The target was bacterial ribonuclease H.

Target sequence: MQYGTPRGPRGGGGARRSGGGGQSVTRSMNLTTAQILARFDAGPVSGVFTDGSCSGNPGPGGWGAVYARDGVMLAQEWGSDPATTNNRMEFSAMIAGLQFLGPAEEADVHTDSALVVNTLTQWAQGWERNGWRRRDGEVKNLELVREAYELARERPLAHIRWIRAHDGSRWNEYADSLSTAYQRNEV

Starting minibinder sequence: QRQVQYTEEYLERRIAGYEAYLEKLSKALSRTDDDSGRTDRIRRAIRRARRYLRILRALLRRLRRQ

Predicted complex (target, then binder):
């Protein structure tokens, strides 16, 4: 979203009850995966869904990935890091999500991070050709970016898609729940 | 700090997928008789796929015993 895509309205006219645009409007409700499944029933029912979260920047964070098929969870993975950033957690989630897929498997892989989408579908190819160097500095989070790109290259039928955060999609909300499990000490 | 859960259906799908992939790689290797970098890449992919299959099959056996 923050990376070159036009933005829709942040909240409408005037202040919203949950606060203005940005952090408080988009903040997770910190629901468990069971609560997510009970509350949400919309959106794609098959694919890989990934999400990362971080309290502060830097600060404690988490990531989650889930592989669903026909509305059923087939695999999930999640983790945490006591001192990280949101972008690092987003890439960690994408790495785990891509690893769910075999090399010839066709699937959509979802993230709400425009940075991850643009990096993997547009920019990393050029950085790889140029020895993983940029003209204007170093590739931030290079070790994670490189790993994610290599996984994506091995999976040509994995279609990395942007999806709007907190928009009621069951499996995106599920991945968000995994990404905040470290705050609850439970899935 | 990392945790993972797989279902039996997932492991079966992944195994079948890698078995089919290995078949494709074996065919590609037999059609490439030269020593090119392509042959080396295919051989590395075969080794990786065999390693993943070994791990997945072990996980499936363990899951079925529970």
């Amino acid at each position: 979203m923050q990376y070159g895509t036009p933005r829709g309205p942040r909240g409408g006219g005037g202040a919203r009850r949950s606060g203005g645009g940005g952090q408080s409007v988009t903040r997770s409700m910190n629901l468990t995966t069971a609560q997510i499944l009970a509350r949400f029933d919309a959106g794609p029912v098959s694919g890989v869904f990934t999400d990362g979260s971080c309290s502060g920047n830097p600060g404690p964070g988490g990531w989650g990935a889930v592989y669903a098929r026909d509305g059923v969870m087939l695999a999930q993975e999640w983790g945490s890091d006591p001192a990280t950033t949101n972008n690092r957690m987003e890439f960690s989630a994408m790495i785990a999500g891509l690893q769910f897929l075999g090399p010839a498997e066709e699937a959509d892989v979802h993230t709400d991070s425009a940075l991850v989408v643009n990096t993997l579908t547009q920019w990393a190819q050029g950085w790889e050709r140029n020895g993983w160097r940029r003209r204007d500095g170093e590739v931030k989070n290079l070790e994670l970016v490189r790993e994610a790109y290599e996984l994506a290259r091995e999976r040509p039928l994995a279609h990395i898609r942007w999806i709007r955060a907190h928009d009621g999609s069951r499996w995106n909300e599920y991945a968000d729940s995994l990404s905040t499990a470290y705050q609850r000490n439970e899935v | 700090q990392r945790q993972v859960q797989y279902t039996e259906e997932y492991l079966e799908r992944r195994i079948a997928g890698y078995e089919a992939y290995l078949e494709k790689l074996s065919k590609a290797l037999s059609r490439t008789d030269d020593d090119s970098g392509r042959t080396d890449r295919i051989r590395r992919a075969i080794r990786r796929a065999r390693r993943y299959l070994r791990i997945l099959r072990a996980l499936l056996r363990r899951l079925r015993r529970q």

All structures and binding effects described here were computed, and none was measured in the laboratory.

The first variant combined Q5->V and E19->K, and predicted binding was unchanged. Binder Q5, in a short strand, hydrogen-bonded to target Q76 through both backbone and side chain. Valine kept the backbone bond and rested against target Q76 and W78, perhaps making up for the lost polar contact. Position 19, in the binder's first helix, had no lasting target contact with either charge. Binder R13 gained a hydrogen bond to target Y67 and a salt bridge to E105, without evident benefit. The starting design remained the parent.

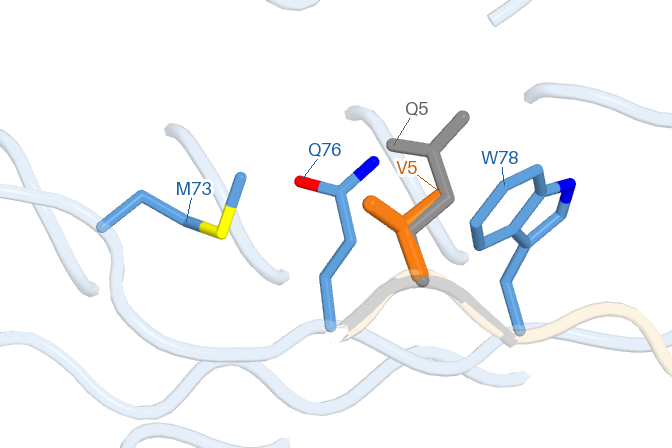
Q5->V near target M73, Q76 and W78, with the old side chain in gray, the new one in orange and target residues in blue. Dashes in these pictures mark polar contacts in a single prediction; the description keeps to bonds found in a majority of the models.

With Q3->D and Y6->Q, the design was expected to be a much weaker binder. In the parent's strand, Q3 paired with the backbone of target W78, and Y6 lay against target A75 and F100. In the variant the binder shifted: D3 met target V72, Q6 only grazed V72 and L74, and binder Q1 and R2 lost contacts. Aspartate is a poor strand former and glutamine a poor match for a hydrophobic patch, so either could have been responsible.

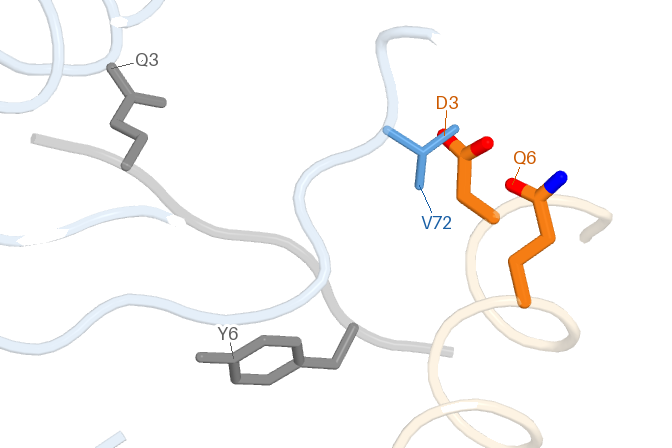
Y6->Q and Q3->D with target V72, the old binder superimposed on the new pose.

The pair Q1->N and Q3->V was predicted to bind worse. At the binder's tip, N1 kept the backbone hydrogen bond to target S80, while V3 still paired with and leaned on target W78. Farther away, binder Y18 lost touch with target G102. These small differences did not explain the decline.

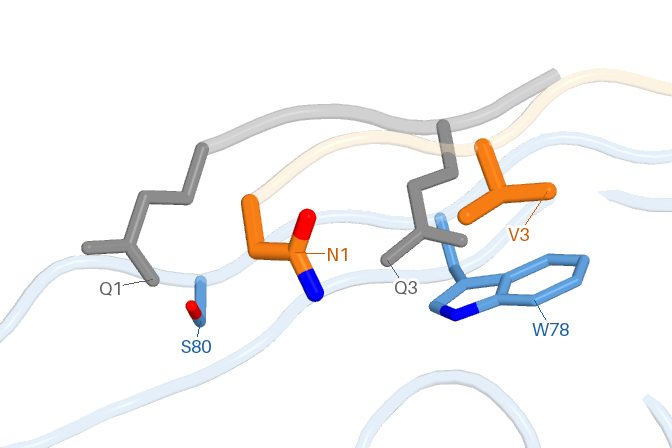
Q3->V and Q1->N beside target W78 and S80.

Q5->V alone made no difference to predicted binding. Valine again kept the backbone bond to target Q76 and exchanged the side-chain hydrogen bond for nonpolar contact with Q76 and W78. The glutamine's amide therefore seemed dispensable.

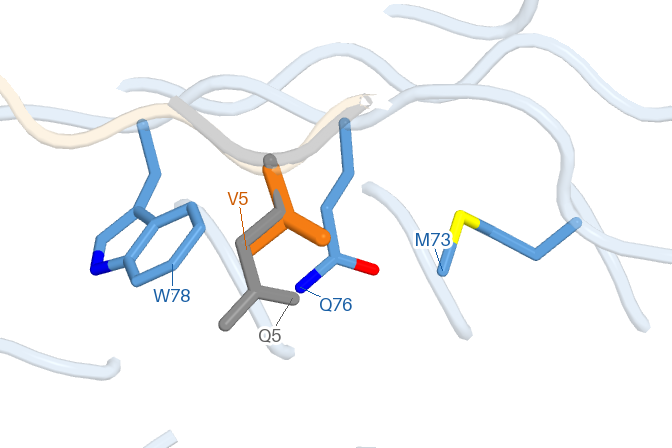
Q5->V with target M73, Q76 and W78.

Y18->K was predicted to be harmless. The tyrosine, in the binder's first helix, had covered G102 and P103 in a target loop, whereas lysine only brushed P103. Binder Y21 also lost its contact with P103, and binder R13 gained a salt bridge to target E105. Either the loop contacts mattered little or the new bridge offset their loss.

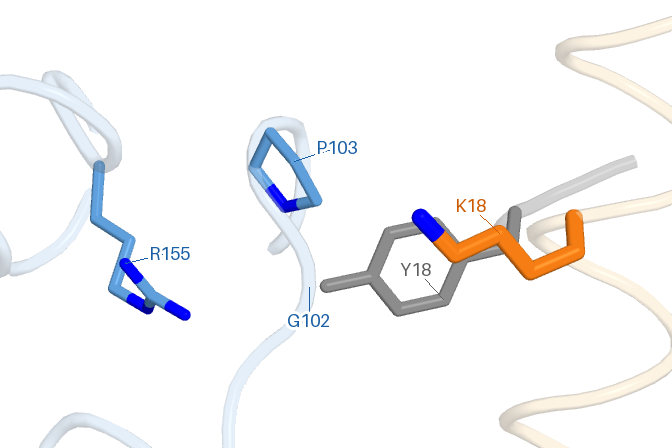
Y18->K near target G102, P103 and R155.

Predicted binding also held steady with R2->K and Q5->M. In the binder's N-terminal loop, lysine reproduced arginine's contact with target W63 and its salt bridge to E77, as suits a swap that preserves charge. M5 retained the backbone bond to target Q76 and laid its flexible side chain along M73 and Q76. Binder Y18 slipped off target G102 at no apparent cost.

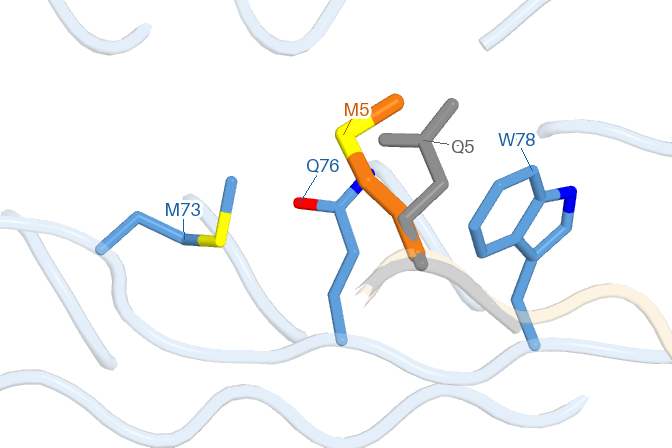
Q5->M alongside target M73, Q76 and W78.

For Y6->R with Y21->M, predicted binding was far weaker. In the parent, Y6 sat on target A75 and F100, and Y21 on target P103. The variant could not be placed reliably on the target, so its contacts were unknown. A charge on the hydrophobic patch was a plausible cause, echoing the variant with glutamine at position 6, although both carried a second replacement.

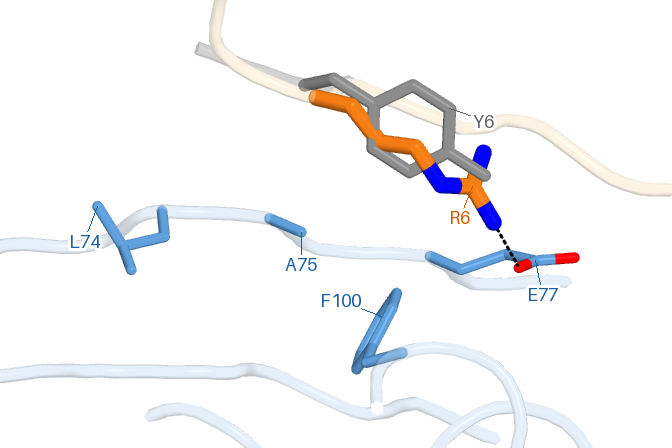
Y6->R with target L74, A75, E77 and F100.

R2->G together with V4->I was expected to bind about as well as the parent. Glycine gave up the salt bridge to target E77 and only skimmed W63, W78 and G79, and binder Q1 lost its backbone bond to target S80. In the strand, I4 touched target E77 just as the similarly branched valine had. The polar contacts of the binder's tip thus appeared to contribute little.

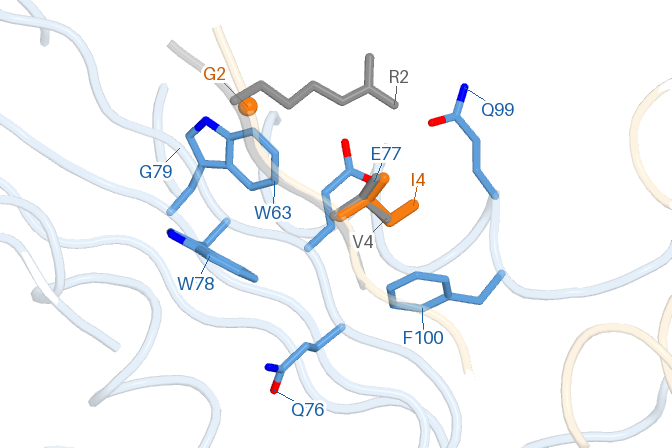
R2->G and V4->I among target residues including W63, E77, W78 and G79.

Q1->S had a neutral predicted effect. Serine kept the backbone bond to target S80 and added a side-chain hydrogen bond to it, and binder R13 again reached target Y67 and E105. An extra hydrogen bond at a chain end may be worth little because water competes for it.

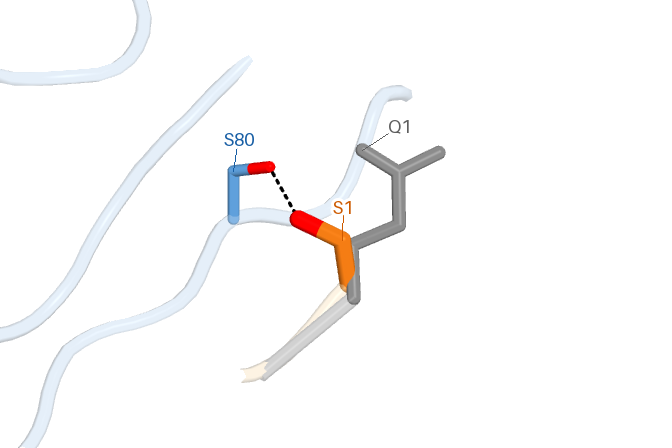
Q1->S next to target S80.

The replacement Y10->I was predicted to be harmful. From the binder's first helix, Y10 lay among target Y67, L74, A75 and F100 and hydrogen-bonded to the F100 backbone. Isoleucine, shorter and without a hydroxyl, reached only L74. Binder T7 and R14 also lost hydrogen bonds to the backbone of target L74 and Q99, respectively. New salt bridges, from binder R14 to target E105 and binder R44 to target E150, did not compensate, and binder R41 came close to the like-charged target R153. Hydrophobicity alone seemed insufficient at position 10, which probably needed tyrosine's reach, its hydroxyl or both.

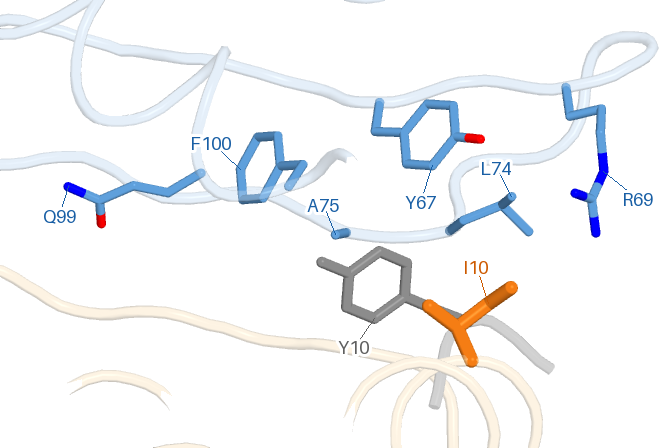
Y10->I with target Y67, R69, L74, A75, Q99 and F100.

Q5->K left predicted binding where it was. Like methionine, lysine ran along target M73 and Q76 and preserved the backbone bond to Q76. Binder Y6 lost contact with target F100, while binder R13 picked up target Y67 and E105. The tolerance of such different side chains suggested that position 5 worked mainly through its backbone.

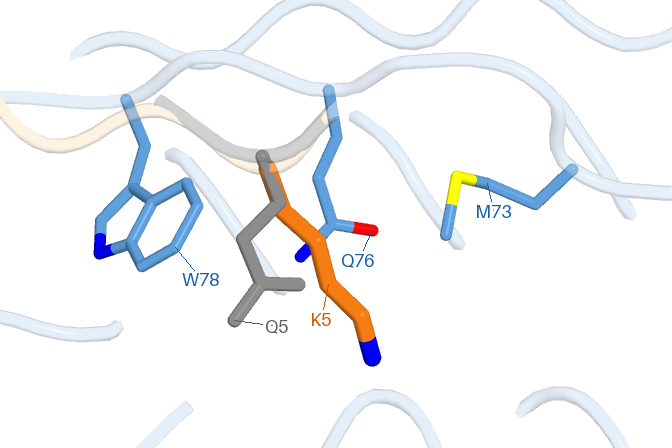
Q5->K beside target M73, Q76 and W78.

With R48->K, the design was expected to be a stronger binder. Position 48, in the binder's second helix, formed a salt bridge to E154 in a target helix both before and after. Lysine's more compact charged group may have fitted better, but the contacts showed no reason for the gain. This variant became the parent.

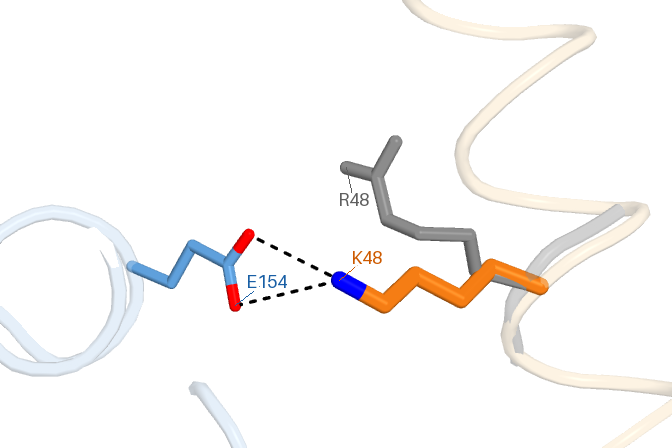
R48->K facing target E154.

On that parent, Y6->W with Y18->E was predicted to bind neither better nor worse. Tryptophan stayed on target A75 but lost tyrosine's contact with F100. E18 barely reached target P103, where Y18 had rested, and binder R14 lost its hydrogen bond to the backbone of target Q99. Position 6 apparently accepted a larger aromatic ring, and position 18 had now tolerated either charge.

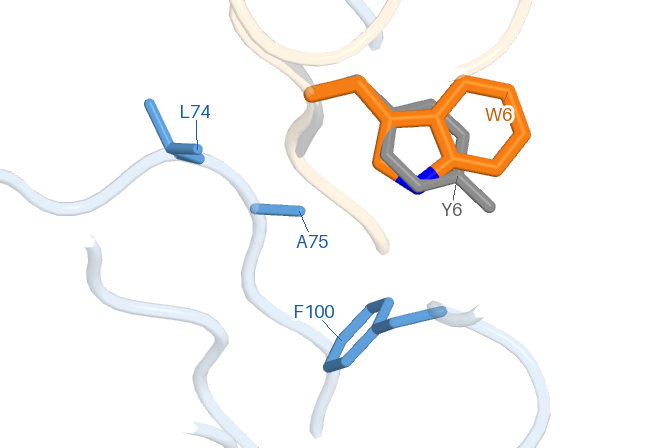
Y6->W near target L74, A75 and F100.

Q5->V, repeated in the K48 background, was predicted to be harmless. Here the parent's Q5 already touched target W78. Valine kept that contact and the backbone bond to target Q76, replacing only the side-chain hydrogen bond with nonpolar contact.

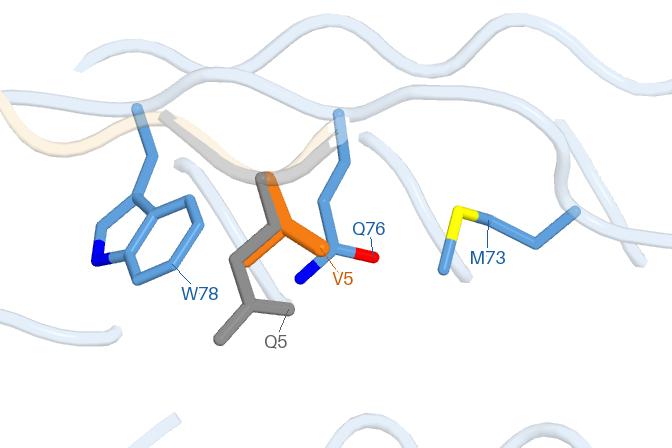
Q5->V in the K48 background, with target M73, Q76 and W78.

Predicted binding was stronger with R2->P and R14->Q. Proline stayed against target W63 but gave up the salt bridge to E77, and binder Q1 lost its backbone bond to target S80. In the first helix, the parent's R14 had hydrogen-bonded to the backbone of target Q99 while lying near the positively charged target R155. The neutral Q14 avoided that pairing and hydrogen-bonded to target E105 instead. Relief of charge repulsion could explain the gain, as could a stiffer N-terminus with proline against an aromatic ring, but neither replacement was tested alone. Both were carried into the new parent.

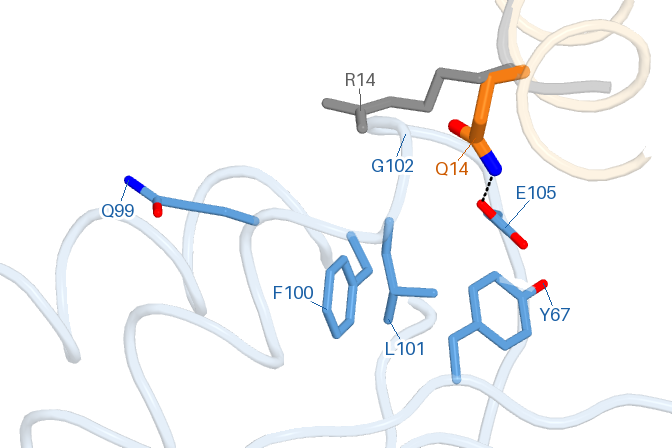
R14->Q with target Y67, Q99, F100, L101, G102 and E105.

The Y6->L variant was expected to bind much like this parent. Leucine made only light contact with target L74, A75 and F100, where tyrosine had sat firmly on A75 and F100. Together with the tryptophan, glutamine and arginine variants, this suggested that hydrophobic character mattered more at position 6 than an aromatic ring or a close fit.

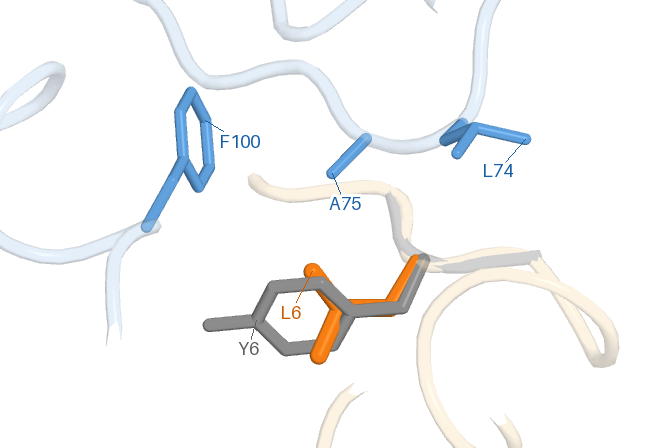
Y6->L beside target L74, A75 and F100.

V4->T brought no change in predicted binding. Threonine has nearly the shape of valine and met target E77 in the same way. Like valine and isoleucine, it branches at the beta carbon, which suits a strand, and its hydroxyl offered no evident advantage.

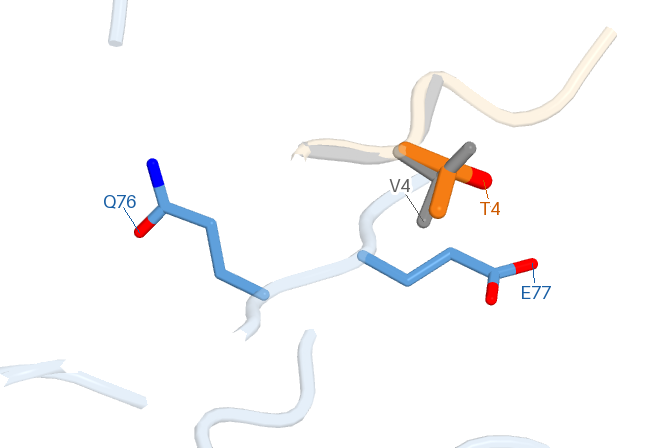
V4->T next to target Q76 and E77.

The best design overall carried R2->P, R14->Q and R48->K. It was predicted to bind far better than the starting design, and its interface was modelled with confidence.

Final sequence: QPQVQYTEEYLERQIAGYEAYLEKLSKALSRTDDDSGRTDRIRRAIRKARRYLRILRALLRRLRRQ

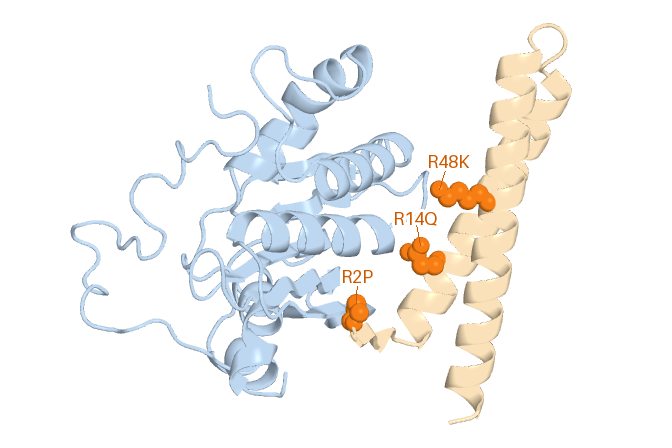
The whole final complex, with the target in pale blue, the binder in pale orange and the side chains that differ from the start as orange spheres.

Overall, the predictions favored a binder that paired its backbone with the target strand, through binder positions 3, 5 and 7 against target W78, Q76 and L74, and covered the neighboring hydrophobic patch. Tyrosine was favored at binder position 10, where it reached target Y67, L74, A75 and F100. Position 6 appeared to need a hydrophobic side chain near target A75 and F100, with tyrosine, tryptophan and leucine all accepted. Lysine was preferred to arginine at position 48, opposite target E154, and P2 against target W63 was favored in combination with a neutral Q14 beside target E105. Binder positions 4, 5 and 18 tolerated every side chain tried.

The predictions argued against isoleucine at binder position 10. Less certainly, since these replacements came in pairs, they argued against a polar or charged residue at position 6 and against giving up Q3. Extra hydrogen bonds and salt bridges at the margins did not in themselves improve predicted binding.